Reshaping a nanobody against a bacterial esterase

A tyrosine on a loop of the target, a bacterial esterase, is the landmark of this binding site, and helices supply most of the surface around it.

Target sequence: MKKIVLFGDSITAGRFIEAVSPILVDDIKKDITRMHLETVEIINAGSRSADTTEDGLKRLQREVLDEQPDIVTIFFGANDVAEYCLVEVEQYINNLNFMVEQIGHDKVILITPSYINSDKKVDRPQERLQEYQRRVKQLGRDLSVPVVDLYKAMCSYPGSNEFLQVDGLHFSKVGYELLSALIVQELKSKLKKIKIKEKT

Starting nanobody (VHH) sequence: QVQLQESGGGLVQPGGSLRLSCAASGSNPVFVLMGWYRQAPGKQRELVAAIVNGRGTNYADSVKGRFTISRDNAKNTVYLQMNSLKPEDTAVYYCTAIGIENPEGYWGQGTQVTVSS

This is the structural model for those sequences.
């Protein structure tokens, strides 16, 4: 059974209505079944707290590498852009690059920062979110690592705030359904490549 | 190139029903989201219903219990069943979609729904 680690902050942890929940893991399992993909083990390495990539580095060994995963999603940025815990874009990208190198390029799916309602989260300017999103996409190209452009997906829908809870940051039910669908599309490709390698 | 085409609009009396369809065509489109927006004269375009990944539905409060969104992935078509129609439902109804790869948004040209006695 292939092991998938979801590495990220409170959004990855499934914070829903002020509590961590299994919503993201449950959605991914439903989508794997609907797409007739193989059964997988999913480990949620999201955080209850407002983690940046700096916080992620502190738990990379224990929560990701020690699990010996076959695939890892890396989803940070909502807190790295926040003025009260800002990780400047060069350091943010260096931190992500280090995570990819430690995990292995062939195992990683990068996820851009999400859309955030800057009117409700004034400490997360939209222009900074866009810069970090562009830089994650460039990092994926530079490292030949697939990128889920979550920001673009959310902003391509005119009701972007409907993916978010009233706080303008954490995801609604449909926000998690979008994230899950995008992740599983990339998982399909990764699982196919692993299966091909095992036969050679 | 992806194209969205709405159909099924028309004139209906209050309490009546209509079924809107939106067919997507183009080079193998895969959509993560399909939905319906509407625009009444002098008003902003507003959400009616959306369906994410063929399962997650979202409805405007004004249509809950009366409208049902569904999707036929084999035909790449989204439907809106509109029951118990009211004059306030009079608008141009637009189909929208988001592609799953390099996600981009698409809009149809709209279909008129008029609810009048």
């Amino acid at each position: 059974m292939k092991k998938i680690v979801l590495f990220g902050d409170s959004i990855t942890a499934g914070r829903f209505i002020e509590a961590v929940s299994p919503i993201l893991v449950d959605d991914i399992k439903k989508d794997i079944t609907r797409m007739h993909l193989e059964t997988v083990e999913i480990i949620n390495a999201g955080s209850r707290s407002a983690d940046t990539t700096e916080d992620g580095l502190k738990r990379l060994q224990r929560e990701v590498l020690d699990e010996q995963p076959d695939i890892v999603t890396i989803f940070f940025g909502a807190n790295d852009v926040a003025e009260y815990c800002l990780v400047e874009v060069e350091q943010y990208i260096n931190n992500l690059n280090f995570m990819v190198e430690q995990i292995g390029h062939d195992k990683v799916i990068l996820i851009t920062p999400s859309y955030i309602n800057s009117d409700k989260k004034v400490d997360r300017p939209q222009e900074r979110l866009q810069e970090y999103q562009r830089r994650v996409k460039q990092l994926g190209r530079d490292l030949s690592v697939p990128v889920v452009d979550l920001y673009k997906a959310m902003c391509s829908y005119p009701g972007s705030n409907e993916f978010l809870q009233v706080d303008g940051l954490h995801f609604s039910k449909v926000g998690y359904e979008l994230l899950s669908a995008l992740i599983v599309q990339e998982l399909k490709s990764k699982l196919k490549k692993i299966k091909i390698k095992e036969k050679t | 190139q992806v194209q969205l085409q709405e159909s099924g609009g028309g004139l209906v009396q209050p309490g009546g029903s209509l079924r809107l369809s939106c067919a997507a065509s183009g080079s193998n489109p895969v959509f993560v989201l399909m939905g319906w927006y509407r625009q009444a004269p002098g008003k902003q375009r507003e959400l009616v219903a959306a369906i994410v990944n063929g399962r997650g539905t979202n409805y405007a409060d004004s249509v809950k219990g009366r409208f049902t969104i569904s999707r036929d992935n084999a035909k790449n078509t989204v439907y809106l069943q509109m029951n118990s129609l009211k004059p306030e439902d009079t608008a141009v109804y637009y189909c929208t979609a988001i592609g799953i790869e390099n996600p981009e948004g698409y809009w149809g040209q709209g279909t008129q729904v008029t609810v009048s006695s």

Every structure here, like every gain or loss in binding, is a computed estimate and not a measurement. Residues are numbered sequentially along each chain, not by an antibody scheme.

The tyrosine is Y157, and the nanobody meets it with L33, Y37, A50 and I98. On one side CDR2 reaches the target's D31, R34 and E177, and on the other CDR3 lies against its K152, A153 and S156. Each design makes changes to the incumbent, the best nanobody so far.

Design 1. Applied to the starting nanobody, I98P/P103H is predicted to disfavor binding strongly. In CDR3, I98 rests against the target's S156 and Y157, while P103 touches K152 and A153 and hydrogen-bonds to S156 through its backbone. The variant cannot be placed reliably, so its contacts are unknown. Adding one proline and removing another may reshape the loop.

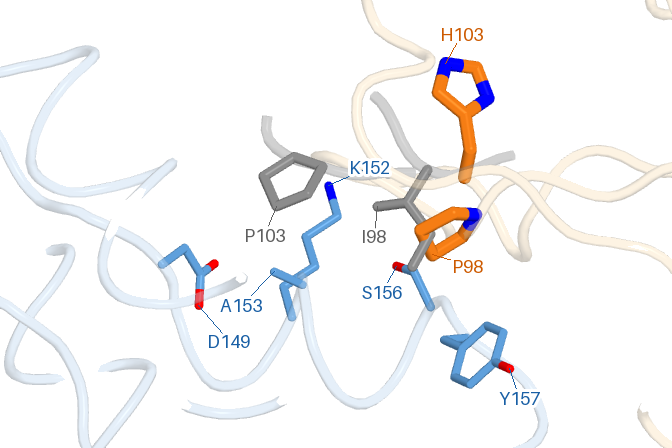
I98P/P103H is laid onto the incumbent's pose near K152, A153, S156 and Y157, with old side chains gray, new ones orange and target residues blue. In every panel, a dashed line is a polar contact in that particular model; the text goes by what most predictions agree on, which may be fewer bonds.

Design 2. With L33N/N58I, the modelled complex seems far more loosely bound. L33 in CDR1 lies against the target's Y157 and F163, and N58 in CDR2 against V174. No dependable structure emerges for the variant. A polar amide is plausibly a poor substitute for leucine beside aromatic rings, though either change could be responsible.

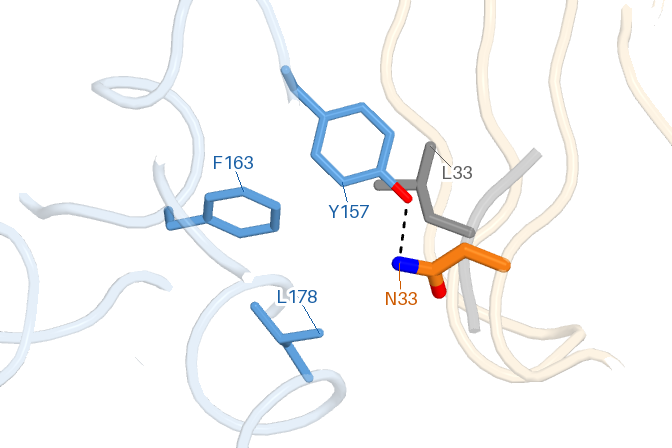
L33N is shown with the target's Y157, F163 and L178.

Design 3. The I98F/I100V variant is set against the incumbent, and its predicted binding is far inferior. Of these CDR3 isoleucines, I98 contacts the target's S156 and Y157, and I100 contacts Q185. Both replacements are hydrophobic, yet the variant finds no convincing position, which suggests that shape matters as well as hydrophobicity.

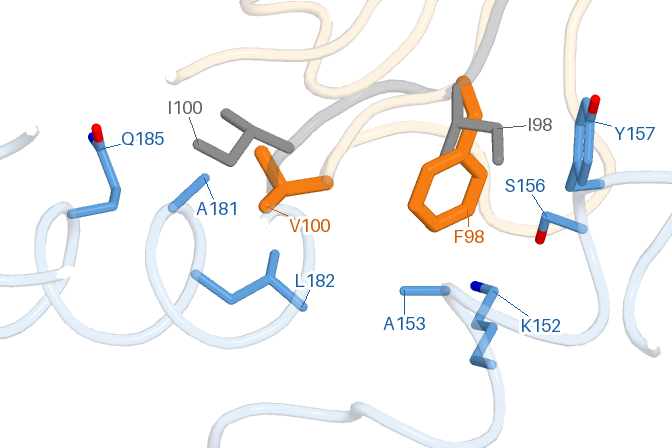
I98F/I100V is overlaid on the incumbent's pose beside the target's S156, Y157 and Q185.

Design 4. Applied to the incumbent, L33M/R55L/G105L heavily disfavors predicted binding. Besides replacing the leucine at the target's Y157 and F163, it removes CDR2's R55, which forms salt bridges with D27, D31 and E177 despite the like charges of nearby K30 and R34. It also enlarges CDR3's G105, which only grazes the target's S156. The new arrangement is too uncertain to show which change matters most.

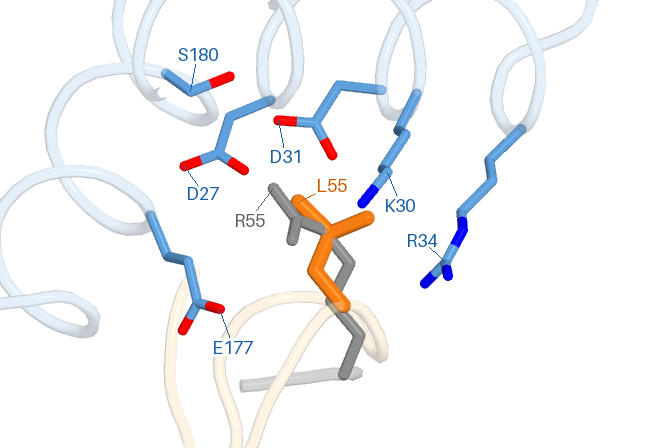
R55L appears among the target's D27, K30, D31, R34 and E177.

Design 5. With N53I/I98Q, the computed complex seems much more weakly held. N53 in CDR2 hydrogen-bonds to the target's D31 and, through its backbone, to R34. An isoleucine side chain cannot form hydrogen bonds, and Q98 would bring a polar group to the target's Y157. Either could be costly, but there is no trustworthy pose to inspect.

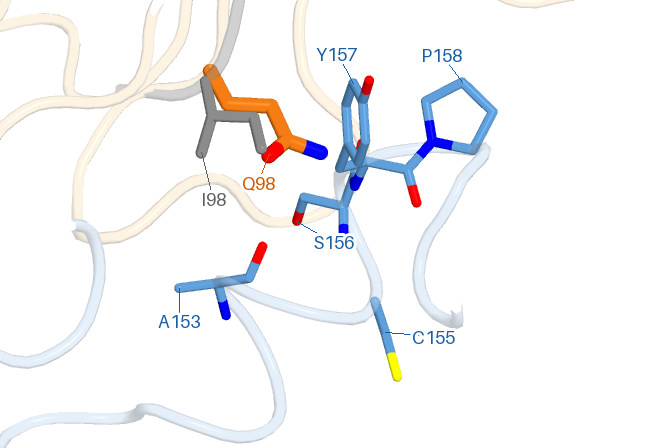
I98Q is superimposed on the incumbent's pose near the target's S156, Y157 and P158.

Design 6. The T57A/N58S/P103L variant is compared with the incumbent, and its predicted binding is superior. In CDR3, L103 keeps the proline's contacts and also reaches the target's D149, while neighboring N102 gains a backbone hydrogen bond to K152. CDR2 loosens: A57 and S58 make little contact, V52 leaves the target's L178, and N53 leaves D31 and A181. A better-seated CDR3 may outweigh these losses, although no change is tested alone. All three carry forward.

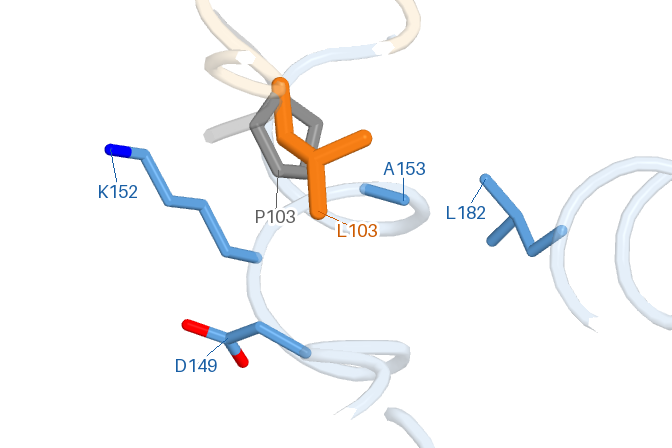
P103L is shown beside the target's D149, K152, A153 and L182.

Design 7. Applied to the new incumbent, G56N/T96W is expected to disfavor binding. T96 in CDR3 has no steady partner, whereas W96 lies against the target's Y157 and P158. However, the nanobody's A50 loses its own contact with Y157, and N56 in CDR2 merely brushes the target's E177. The large ring may disturb the existing fit more than it adds.

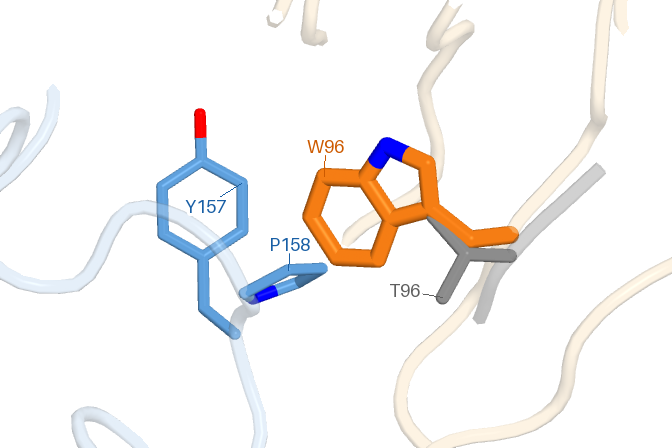
T96W appears next to the target's Y157 and P158.

Design 8. With L33E/N53Y, the modelled complex seems far more loosely bound. The incumbent's L33 contacts the target's Y157 and F163, and its N53 now rests on R34. The variant has no reliable placement. Burying a carboxylate against aromatic rings is a likely penalty, though the bulky new tyrosine may contribute.

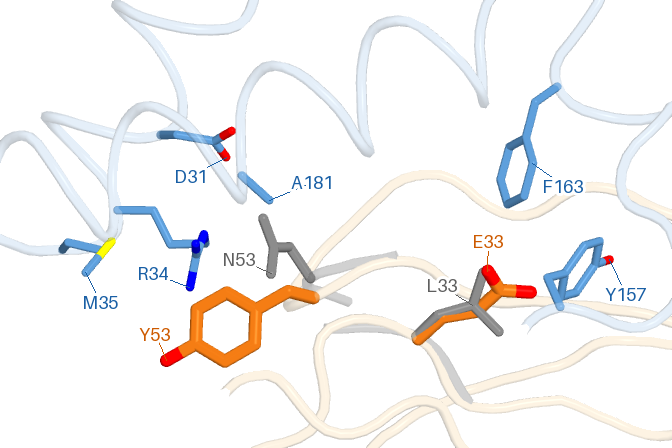
L33E/N53Y is laid onto the incumbent's pose near the target's R34, Y157 and F163.

Design 9. Set against the incumbent, the N102G/E104Q variant is inferior in predicted binding. In CDR3, G102 preserves the backbone hydrogen bond to the target's K152, but Q104 gives up the glutamate's salt bridge to that lysine and only skims S156. The lost charge pair is a plausible cause, as is the added flexibility of glycine.

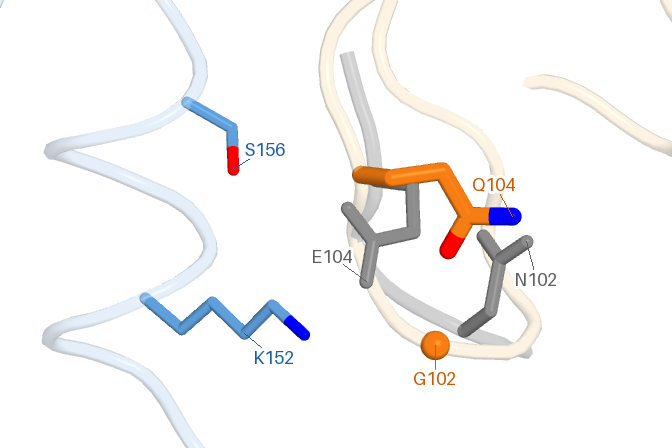
N102G/E104Q is shown with the target's K152 and S156.

Design 10. Applied to the incumbent, L33F/G105F is computed to disfavor binding sharply. F105 spreads over the target's S156, Y157 and P158, where glycine offers almost nothing. F33, however, loses the leucine's hold on Y157 and F163 and finds no lasting replacement. New contact along the target's loop apparently does not make up for that loss.

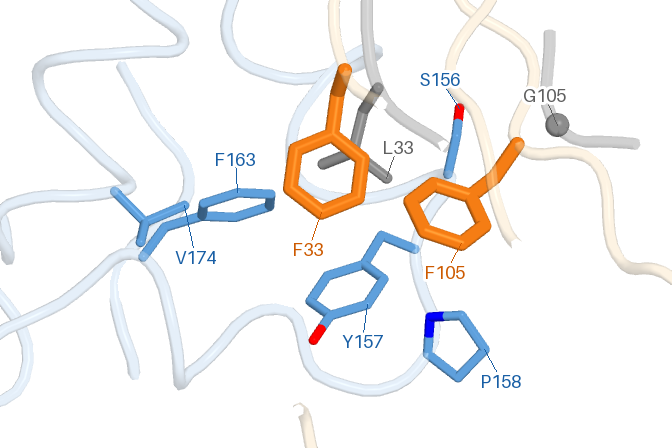
L33F/G105F appears with the target's S156, Y157, P158 and F163.

Design 11. With I100E/E104Q, the predicted complex seems less tightly bound. E100 still touches the target's Q185, but Q104 again forfeits the salt bridge to K152. Elsewhere, the nanobody's S58 gains a hydrogen bond to E177, and its T96 meets Y157 as A50 withdraws. The repeated setback points toward E104Q, although that change is never made alone.

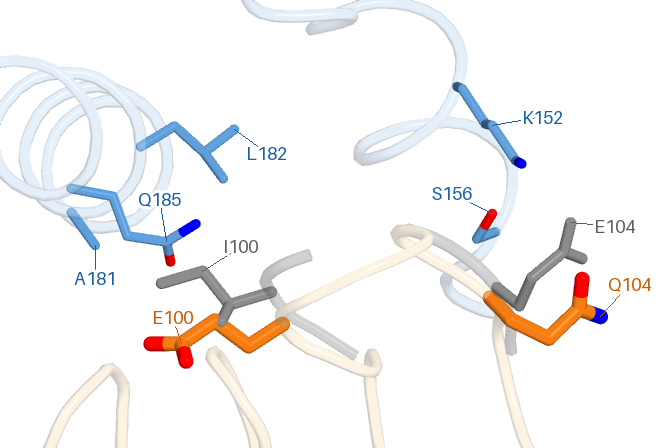
I100E/E104Q is shown near the target's K152, S156 and Q185.

Design 12. The V32Y/V52L/E104D variant is weighed against the incumbent, and its computed binding is far inferior. The whole nanobody shifts. Y32 in CDR1 keeps the valine's contact with the target's L178 and hydrogen-bonds to the backbone of A153, while position 52 in CDR2 moves from E177 to Y157 and F163. The shorter D104 loses the salt bridge. The nanobody's L33, Y37 and I98 also lose packing against F163, P158 and Y157, respectively, suggesting that the larger side chains push it out of register.

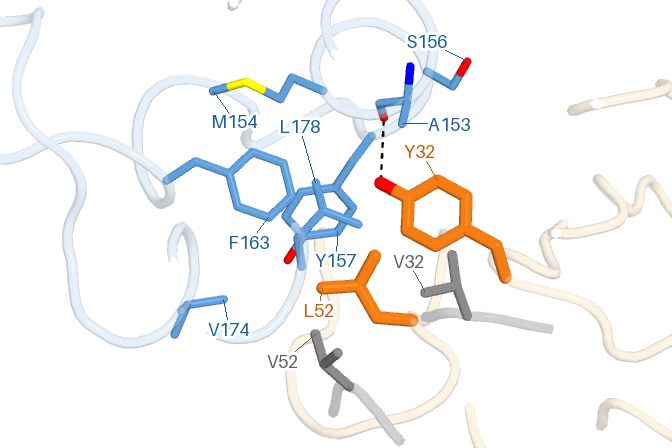
V32Y/V52L appears among the target's A153, Y157, F163 and L178.

Design 13. Applied to the incumbent, R55F/I100L is predicted to favor binding. In this incumbent, R55 no longer has its original salt bridges and sits against the target's positively charged K30. F55 removes that repulsion and lies against D27, D31, E177 and S180, while L100 maintains the contact with Q185. The contacts make position 55 the likelier contributor, but do not separate the two. Both changes carry forward.

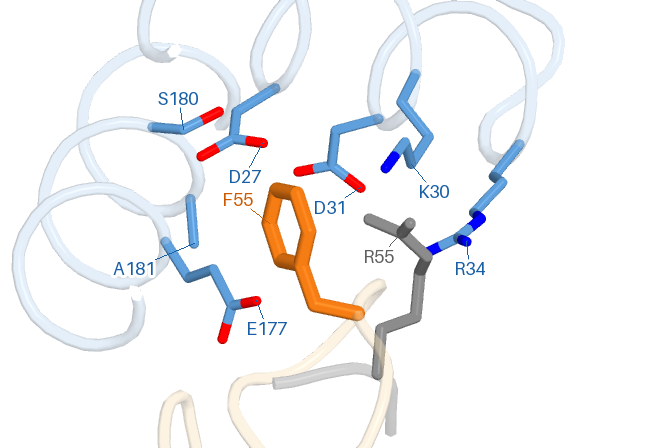
R55F is shown with the target's D27, K30, D31, E177 and S180.

Design 14. With V52T/G54T, the modelled complex seems more tightly bound. In CDR2, G54 hardly reaches the target, whereas T54 hydrogen-bonds to D31, nestles against M35 and A181, and makes a backbone hydrogen bond to R34. T52 keeps the valine's contact with E177 and adds A181. Threonine's hydroxyl and methyl groups appear to suit this partly polar, partly hydrophobic patch. The nanobody's V32 also gains the target's L182, and the pair of changes is kept.

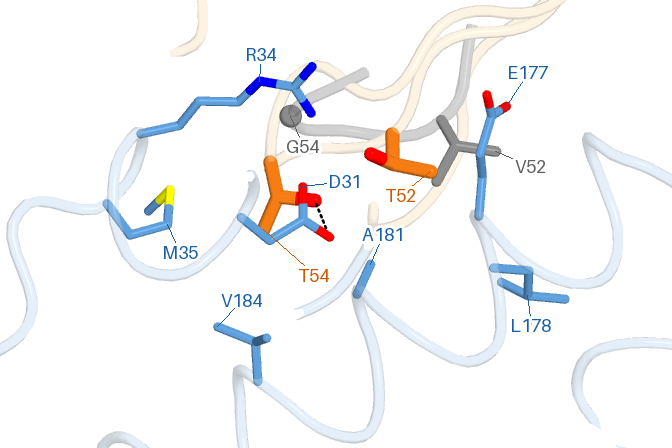
V52T/G54T appears beside the target's D31, R34, M35, E177 and A181.

Design 15. The T54N/S58M/L103Y variant is set against the incumbent, and its predicted binding is much poorer. N54 loses the threonine's hydrogen bonds and its contact with the target's A181. S58 by now touches the target's K173 and hydrogen-bonds to E177, and M58 trades these for V174. Y103 adds the target's V148 and a hydrogen bond to the backbone of D149, seemingly too little to offset the losses in CDR2.

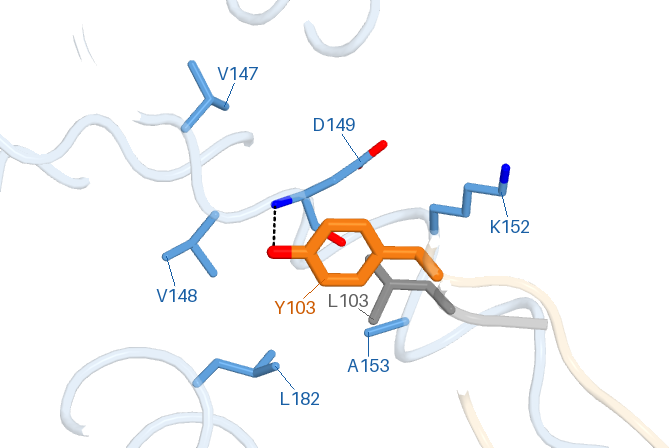
L103Y is shown against the target's V148, D149, K152 and A153.

Design 16. Applied to the incumbent, S58K/L100R is expected to disfavor binding severely. Lysine replaces the serine bonded to the target's E177, and arginine replaces the leucine on Q185. The variant cannot be positioned with confidence. Both long side chains may be hard to accommodate, and K58 could also be repelled by the target's K173.

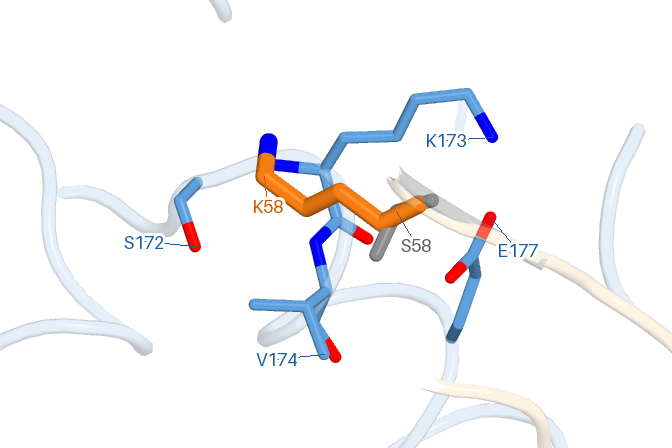
S58K is overlaid on the incumbent's pose near the target's K173, V174 and E177.

The best nanobody overall is design 14, which carries V52T/G54T/R55F/T57A/N58S/I100L/P103L. Its interface is modelled with confidence, and its predicted binding is far better than that of the start.

Final sequence: QVQLQESGGGLVQPGGSLRLSCAASGSNPVFVLMGWYRQAPGKQRELVAAITNTFGASYADSVKGRFTISRDNAKNTVYLQMNSLKPEDTAVYYCTAIGLENLEGYWGQGTQVTVSS

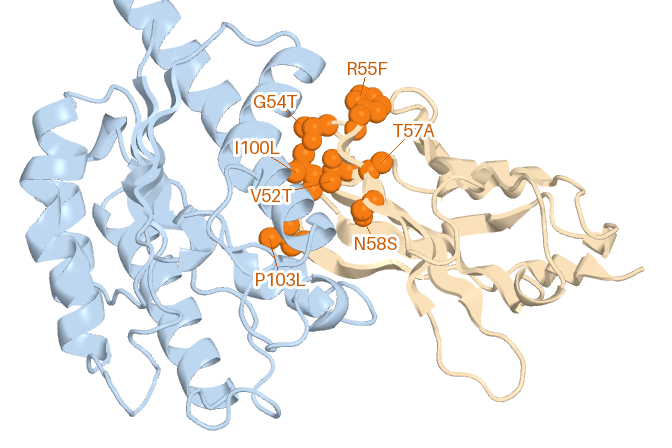
The final complex shows the target in pale blue and the nanobody in pale orange, with side chains that differ from the start as orange spheres.

Against this target, the predictions favor a closely fitted, largely hydrophobic cradle for Y157, P158 and F163, built from the nanobody's L33, T96 and I98 with framework residues Y37, L47 and W107. Every design that replaces L33 or I98 fares far worse, even with another hydrophobic residue, though always alongside other changes.

In CDR2, they favor small hydroxyl-bearing side chains: threonines at 52 and 54 facing the target's D31, E177 and A181, and serine at 58 beside K173 and E177. Position 55 appears to do well with an uncharged ring, although F55 is not among the main contacts of the final model. In CDR3, they favor leucine at 100 against the target's Q185, leucine at 103 along D149, K152 and A153, and glutamate at 104, which has both the charge and the reach to pair with K152.

The predictions argue against polar groups at nanobody positions 33 and 98, long side chains at 58, and added bulk at 32, 52, 96 or 105. Where such larger residues gain contacts, the same designs lose existing packing around the target's Y157, and preserving that fit appears to matter more.